Q: The target is a bacterial phosphoribosyl-AMP cyclohydrolase: MTTDPIEPKCREQGSEFLPKFDSNGLLSAVVTHAETAEVLMVAFMDREALDATIASGEAHFHSRSRGRLWKKGESSGHVLKVAEIGVDCDQDALVLRCHPQGPTCHTGAASCFYRRLEDGSLHRV

The starting antibody Fv, numbered sequentially along each chain, is: VH: EVQLVQSGAEVKKPGSSVKVSCKASGGNSSIGLVSWVRQAPGQGLEWMGVIIKLHNSTNYAQKFQGRVTITADESTSTAYMELSSLRSEDTAVYYCARLHDEAWFFDSWGQGTLVTVSS VL: NFMLTQPHSVSESPGKTVTISCTRSSGSITSSPVQWYQQRPGSAPTTVIYEDSNRPSGVPDRFSGSIDSSSNSASLTISGLKTEDEADYYCQSDETKTDIIVFGGGTKLTVL

A model of the two together, with the target as the first chain:
Amino acid sequence: MTTDPIEPKCREQGSEFLPKFDSNGLLSAVVTHAETAEVLMVAFMDREALDATIASGEAHFHSRSRGRLWKKGESSGHVLKVAEIGVDCDQDALVLRCHPQGPTCHTGAASCFYRRLEDGSLHRV
Amino acid sequence: EVQLVQSGAEVKKPGSSVKVSCKASGGNSSIGLVSWVRQAPGQGLEWMGVIIKLHNSTNYAQKFQGRVTITADESTSTAYMELSSLRSEDTAVYYCARLHDEAWFFDSWGQGTLVTVSS
Amino acid sequence: NFMLTQPHSVSESPGKTVTISCTRSSGSITSSPVQWYQQRPGSAPTTVIYEDSNRPSGVPDRFSGSIDSSSNSASLTISGLKTEDEADYYCQSDETKTDIIVFGGGTKLTVL
Repeated sequence: MTTDPIEPKCREQGSEFLPKFDSNGLLSAVVTHAETAEVLMVAFMDREALDATIASGEAHFHSRSRGRLWKKGESSGHVLKVAEIGVDCDQDALVLRCHPQGPTCHTGAASCFYRRLEDGSLHRV
Repeated sequence: EVQLVQSGAEVKKPGSSVKVSCKASGGNSSIGLVSWVRQAPGQGLEWMGVIIKLHNSTNYAQKFQGRVTITADESTSTAYMELSSLRSEDTAVYYCARLHDEAWFFDSWGQGTLVTVSS
Repeated sequence: NFMLTQPHSVSESPGKTVTISCTRSSGSITSSPVQWYQQRPGSAPTTVIYEDSNRPSGVPDRFSGSIDSSSNSASLTISGLKTEDEADYYCQSDETKTDIIVFGGGTKLTVL
């Protein structure tokens, strides 16, 4: 017996956007570069962040550490302009295909994935 | 690069109010995430509060609750801090500072505004 | 809420290395990022370290930041000291979820 009020086949086979938030009210969002498909960052969205992203066309997230809405690039100007929103099969994760307006990582890197795990240690790529 | 330019020095009497302005210009002139920090003569930095326009919210240090009001006007790229019921110990340099949206460090500081409270 | 404790003053000779500590009174130093600001007399503060160990553009690499979980502290290290490094230094962190910002009491660095 499932506690999800929406049957899995409705999300997986239908055409209705029915995002599935976890018990904390969150879903995962993977940000990719719209031209290269490079993964730029991974963050989380609640309903408020998702709605703000759709309404503005610029990526908003939920900060788990601060418990509030956060707009990527609000102060720096390095916003993520959303070109496309991909939805995974059970609608509990999103891919945001974006045109970044500057470095995505606050360290100045184009991507927050600037290190690779090799033999138990991190190495810059 | 953004620059934060504050209003000029003020001399006030005890019991009055002061309102200091902070205008962002240059690069990204967003004023949606601004704190106010003061520094009494010879003393350290003292955080007063923050405005977060994305949430229509403010949050104040307990010491200043009920006396401080922080506002922002995005159409003029200007933030304001008003401190009421002034006392002599409120004599200080008042700084506005903009928080980086992701990292929450102060990435820009105003030049400071001296407020002197004397009878 | 927590406090950040810094030594009141430190001094060292030009060319040498100094370390300024910043100890958190309650909760873990690792629960929020630590920033460091430099303030020269008569001037507004400027950022020298953000998020524990990152330098903003234009800050010399002789400035470095670190975290020591075992002592519940952050440190600012300045190597190759120059007379222009003489300033007050403040650490800063915040309470997660409440948006309360906390400054250390400040450290006066004298370069002899």

A: All structures and effects on binding described here are computed predictions, not measurements.

Q: In the first round, would passing over heavy-chain Asp101Met mean missing a better binder?

A: No, predicted binding falls sharply. Asp101 sits against target Gly73, Glu74 and Ser75 and hydrogen-bonds to their backbone. With methionine, the antibody has no reliable modelled placement. A small carboxylate probably suits this loop in a way that a long nonpolar side chain cannot. The starting design remains the running best.

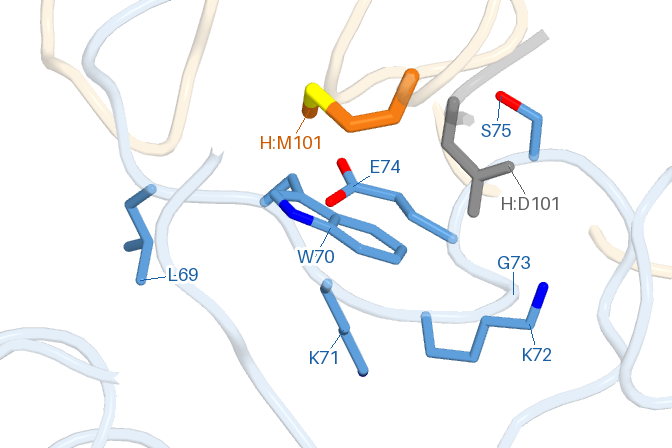
Heavy-chain Asp101Met beside target Leu69 through Ser75, with the old side chain gray, the new one orange and target residues blue. Each close-up shows one of several predicted models, with close polar atoms joined by dashes; the discussion ignores those that don't recur across predictions.

Q: Would heavy-chain His100Phe compromise the hold on the target?

A: Unlikely; the hold is predicted to tighten, and the substitution is carried forward. Histidine only grazes target Ser75 and His106, whereas phenylalanine packs against Ser76 and His106, suggesting that the larger, nonpolar ring fills this space better. Heavy-chain Asp101 also gains a hydrogen bond to target Ser76, though heavy-chain Glu102 loses its salt bridge to target Lys72.

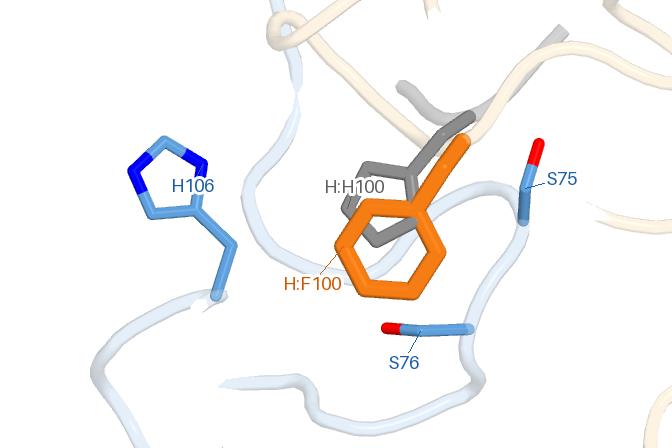
Heavy-chain His100Phe with target Ser75, Ser76 and His106.

Q: Is the binder improved by heavy-chain Asn56Asp together with heavy-chain Trp104Tyr?

A: It appears so in the predictions, and both join the running best. Position 56 makes no lasting contact in either form. Tyr104 rests on target Arg66, as tryptophan does, and adds a hydrogen bond to Arg68. Elsewhere, heavy-chain Leu33 meets target Glu74, while heavy-chain His55 lets go of target Leu69. This round cannot show which substitution is responsible.

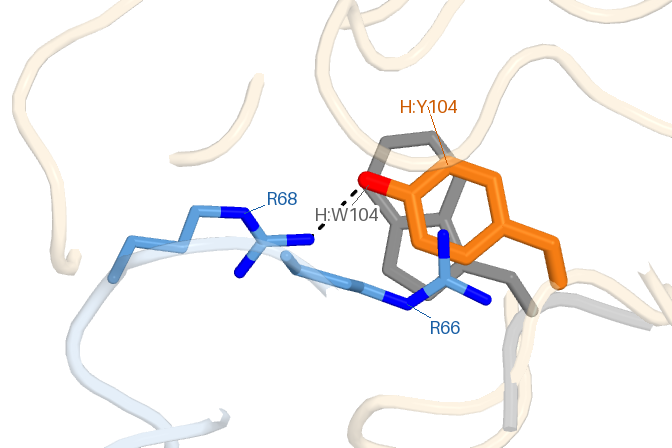
Heavy-chain Trp104Tyr with target Arg66 and Arg68.

Q: How do heavy-chain His55Leu and light-chain Thr96Lys look for binding?

A: Promising: predicted binding improves, and both are kept. His55 touches only target Arg68, while leucine also reaches Leu69, a plausible hydrophobic match. Lys96 retains threonine's packing against target Ser65 and Arg66 but puts a positive charge near that arginine. Better packing at 55 may explain the gain, although neither substitution is tested alone.

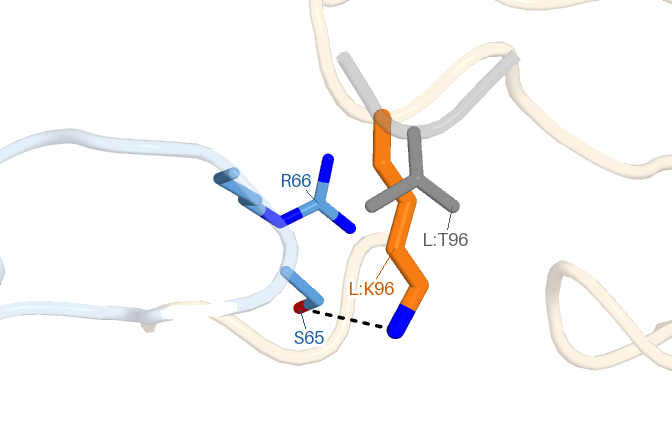
Light-chain Thr96Lys with target Ser65 and Arg66.

Q: If the running best acquires heavy-chain Gly32His and light-chain Asp99Arg, which way does binding move?

A: Steeply downward, by prediction, so neither is kept. Gly32 just brushes target Glu74, and Asp99 forms salt bridges with target Arg66 and Arg68. The variant cannot be placed with confidence, so its contacts are unknown. Reversing the charge beside two arginines plausibly turns attraction into repulsion, and histidine may also crowd the space glycine leaves open.

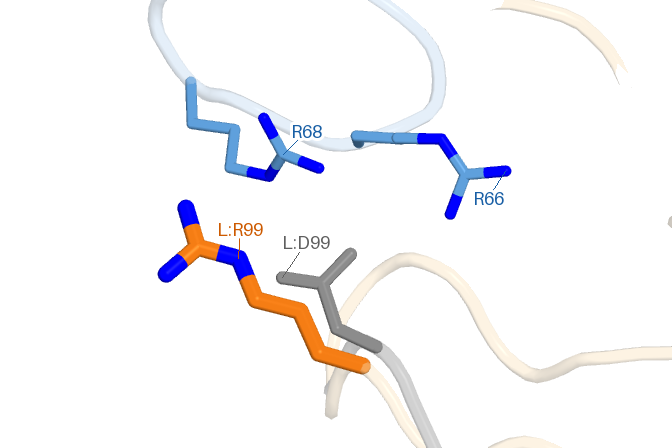
Light-chain Asp99Arg, laid onto the earlier design's pose, with target Arg66 and Arg68.

Q: Would passing over heavy-chain Asp101Gly with light-chain Lys96Arg mean missing a better binder?

A: No, the pair can go; computed binding is far weaker. Glycine keeps a backbone hydrogen bond to target Ser75 but has no side chain to replace aspartate's bonds to Glu74, Ser75 and Ser76. Arg96 makes the same contacts as lysine, so the lost network at 101 is the likelier cause.

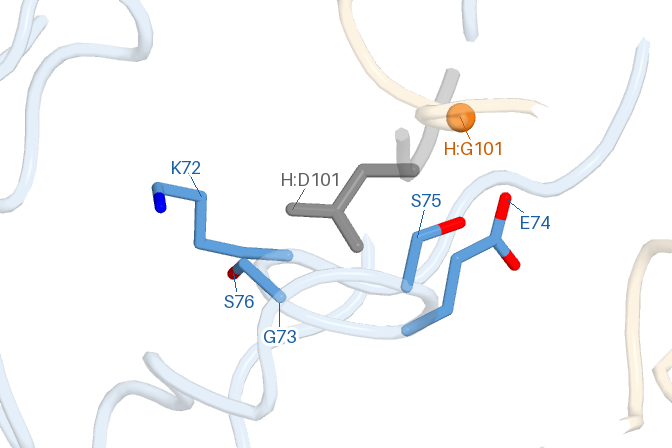
Heavy-chain Asp101Gly with target Lys72 through Ser76.

Q: Would heavy-chain Asp101His with light-chain Lys96Gln compromise the hold?

A: Yes, the modelled hold weakens greatly, and the running best stands. His101 leans on target Trp70 and keeps the backbone bond to Ser75, but aspartate's side-chain bonds to the loop vanish. Gln96 removes the charge conflict and hydrogen-bonds to target Ser65 and Arg66. Those additions apparently cannot make up for the missing carboxylate.

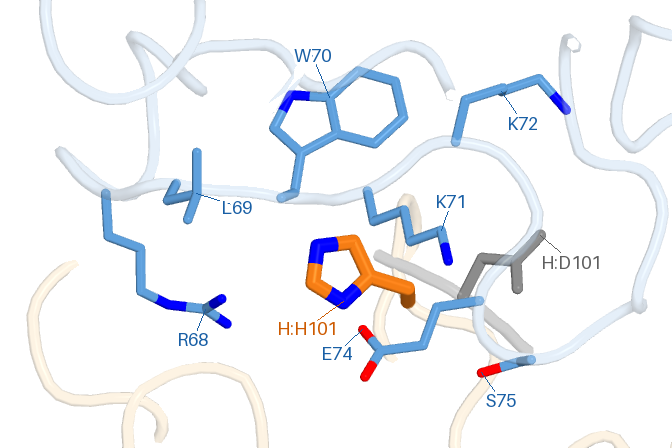
Heavy-chain Asp101His with target residues including Trp70, Glu74 and Ser75.

Q: Is the binder improved by the reversal heavy-chain Tyr104Trp on its own?

A: It appears not; predicted binding is about the same, and tyrosine stays. Either ring lies against target Arg66, as aromatic side chains often do with arginine. Tryptophan lacks the hydrogen bond to target Arg68, which suggests that this bond adds little overall.

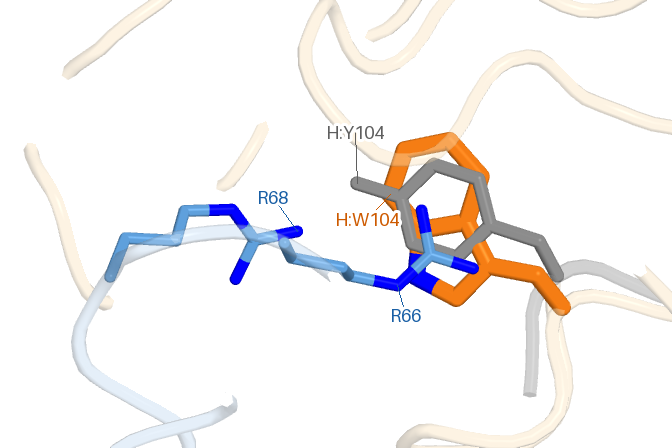
Heavy-chain Tyr104Trp with target Arg66 and Arg68.

Q: How do heavy-chain Glu102Val and light-chain Lys96Glu look for binding?

A: Poor; computed binding deteriorates, and both are discarded. Val102 retains the backbone bond to target Arg66 and the packing on Trp70, and also packs against Arg66. Glu96 removes the like-charge pairing with that arginine without forming a salt bridge. Meanwhile, heavy-chain Asp101 loses hydrogen bonds to target Ser75, so the cost may be indirect, but the contacts do not settle it.

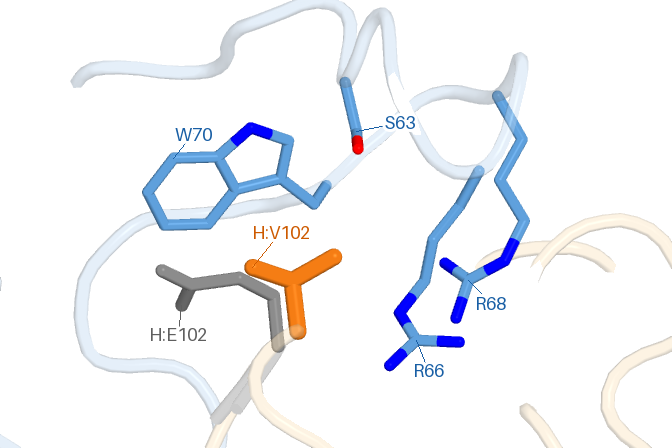
Heavy-chain Glu102Val with target Ser63, Arg66, Arg68 and Trp70.

Q: Suppose the heavy chain acquires Asn28Tyr and Glu102Phe. Which way does binding move?

A: Downward, the predictions say, leaving the running best unchanged. Tyr28 lies along target Ser75, Ser76 and Gly77 but gives up asparagine's hydrogen bond to the Ser75 backbone. Phe102 keeps glutamate's contacts and adds packing on target Ser63 and Arg66. The extra aromatic surface may not repay the loss of a hydrogen bond and of a negative charge near basic target residues.

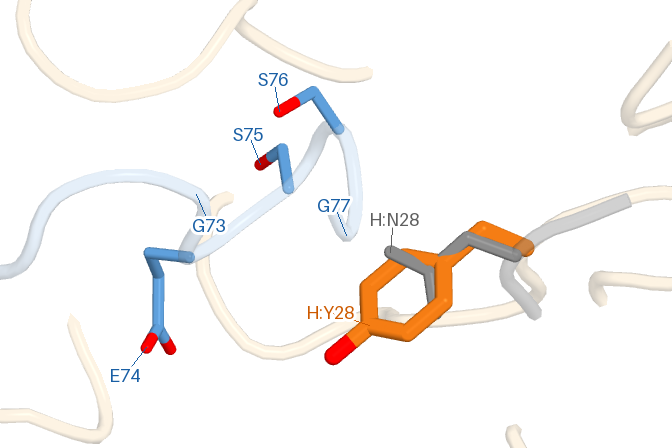
Heavy-chain Asn28Tyr with target Gly73 through Gly77.

Q: Would passing over heavy-chain Ser30Arg with heavy-chain Tyr104Trp mean missing a better binder?

A: Yes, keep both; predicted binding improves. Arg30 trades serine's hydrogen bond to the target Glu74 backbone for packing on Ser75 and Gly77, despite approaching the positive Lys71. Trp104 again stays on target Arg66 without bonding to Arg68. Since Tyr104Trp alone changes little in the same background, the gain probably comes from arginine, perhaps through its longer reach.

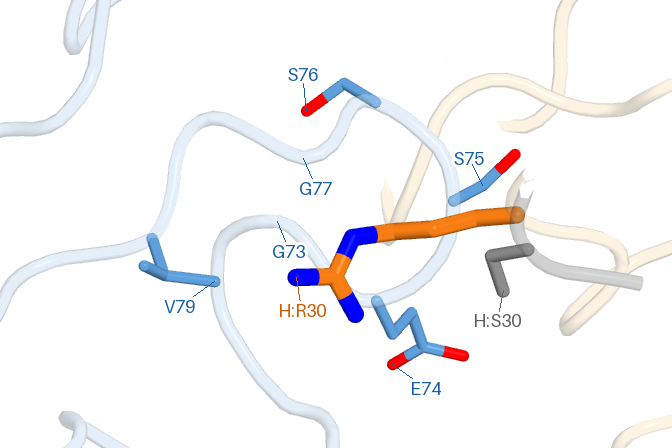
Heavy-chain Ser30Arg with target Gly73 through Gly77 and Val79.

Q: Would heavy-chain Arg98Thr with light-chain Lys96Gln compromise the hold?

A: Unlikely; the expected hold is about the same, and neither is adopted. Position 98 only skims target Ser75 with either side chain. Gln96 sheds the like charge near target Arg66 and hydrogen-bonds to Ser65, while heavy-chain Arg30 and Ala103 lose packing contacts. These changes may be minor or may cancel.

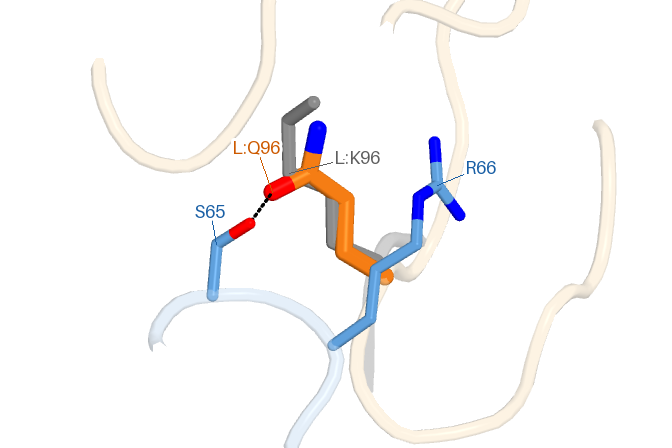
Light-chain Lys96Gln with target Ser65 and Arg66.

Q: Is the binder improved by heavy-chain Ala103His?

A: It appears not; computed binding hardly moves, so alanine stays. Both side chains rest against target His106, and the larger one finds no new partner. Next door, heavy-chain Glu102 gains a salt bridge to target Lys72 but loses its backbone bond to Arg66, and some contacts with target Gly73 and Glu74 also go.

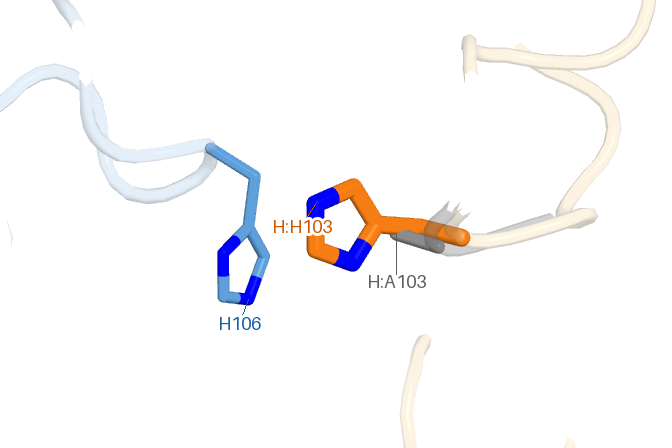
Heavy-chain Ala103His with target His106.

Q: How do heavy-chain Asn28Ser and heavy-chain Asp101Trp look for binding?

A: Very poor; predicted binding drops steeply, and neither is kept. Ser28 still bonds to the backbone of target Ser75 but only packs on Ser76. Trp101 covers target Trp70, Glu74 and Ser75, forfeiting all of aspartate's hydrogen bonds from Gly73 to Ser76. As with the other replacements at 101, losing the carboxylate is the likeliest problem, even with a new salt bridge from heavy-chain Arg30 to target Glu74.

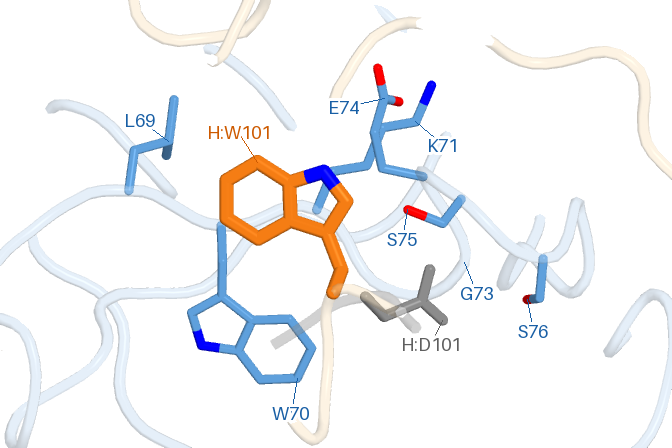
Heavy-chain Asp101Trp with target residues including Trp70 and Gly73 through Ser76.

Q: If the running best acquires heavy-chain Arg30Gln and light-chain Lys96Asp, where does binding go?

A: Downward in the predictions, so both are set aside. Gln30 avoids the like charge at target Lys71 and still touches Ser75, but no longer reaches Gly77. Asp96 packs on target Ser65 and Arg66 without making a salt bridge. Heavy-chain Asp101 and Glu102 also lose hydrogen bonds to target Gly73 and Arg66, respectively. These losses seem to outweigh any relief from repulsion.

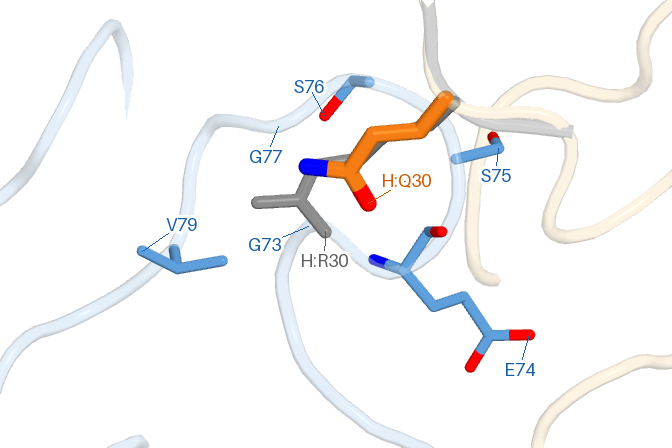
Heavy-chain Arg30Gln with target Gly73 through Gly77 and Val79.

Q: Would passing over heavy-chain Trp104Tyr with light-chain Lys96Gln mean missing a better binder?

A: No, modelled binding declines, and the running best stands. Tyr104 stays against target Arg66 and adds a hydrogen bond to Arg68, while Gln96 bonds to target Ser65 and removes the charge conflict. Both changes look favorable, so the contacts do not explain the decline.

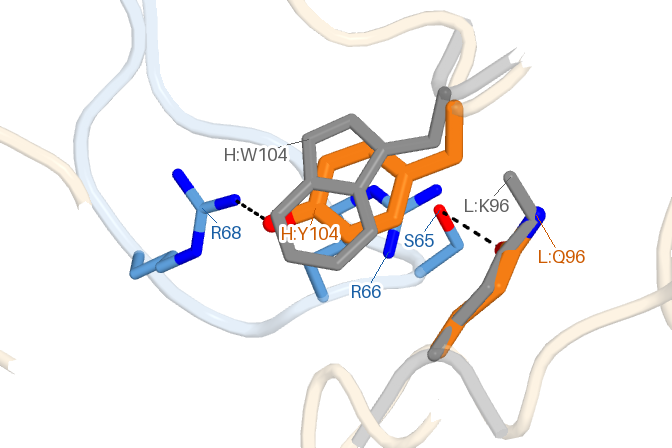
Light-chain Lys96Gln and heavy-chain Trp104Tyr with target Ser65, Arg66 and Arg68.

Q: Which design is best overall?

A: It carries heavy-chain Ser30Arg, His55Leu, Asn56Asp and His100Phe, plus light-chain Thr96Lys, with heavy-chain position 104 back at tryptophan. It is predicted to bind far better than the start, and its interface is confidently modelled. Its sequence is: VH: EVQLVQSGAEVKKPGSSVKVSCKASGGNSRIGLVSWVRQAPGQGLEWMGVIIKLLDSTNYAQKFQGRVTITADESTSTAYMELSSLRSEDTAVYYCARLFDEAWFFDSWGQGTLVTVSS VL: NFMLTQPHSVSESPGKTVTISCTRSSGSITSSPVQWYQQRPGSAPTTVIYEDSNRPSGVPDRFSGSIDSSSNSASLTISGLKTEDEADYYCQSDEKKTDIIVFGGGTKLTVL

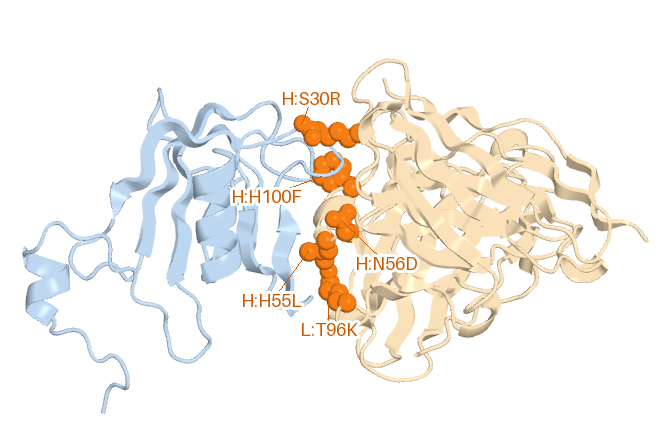
The whole final complex, with the target pale blue, the binder pale orange and side chains that differ from the start as orange spheres.

Q: What does this target want from a binder?

A: Above all, the predictions favor aspartate at heavy-chain 101, hydrogen-bonding to the target loop from Gly73 to Ser76. Along the same loop they favor polar heavy-chain Asn28 and long heavy-chain Arg30, with heavy-chain Phe100 against target Ser76 and His106. Nonpolar heavy-chain Leu54 and Leu55 cover the target strand from Arg68 to Lys71. Target Arg66 is met by acidic heavy-chain Glu102 and light-chain Asp94 and Asp99, the last also pairing with target Arg68, and by an aromatic ring at heavy-chain 104.

The predictions argue most strongly against replacing heavy-chain Asp101. On the evidence of paired substitutions, they also discourage a positive charge at light-chain 99 and hydrophobic residues at heavy-chain 102. Removing a nearby like charge or adding a hydrogen bond does not guarantee better predicted binding.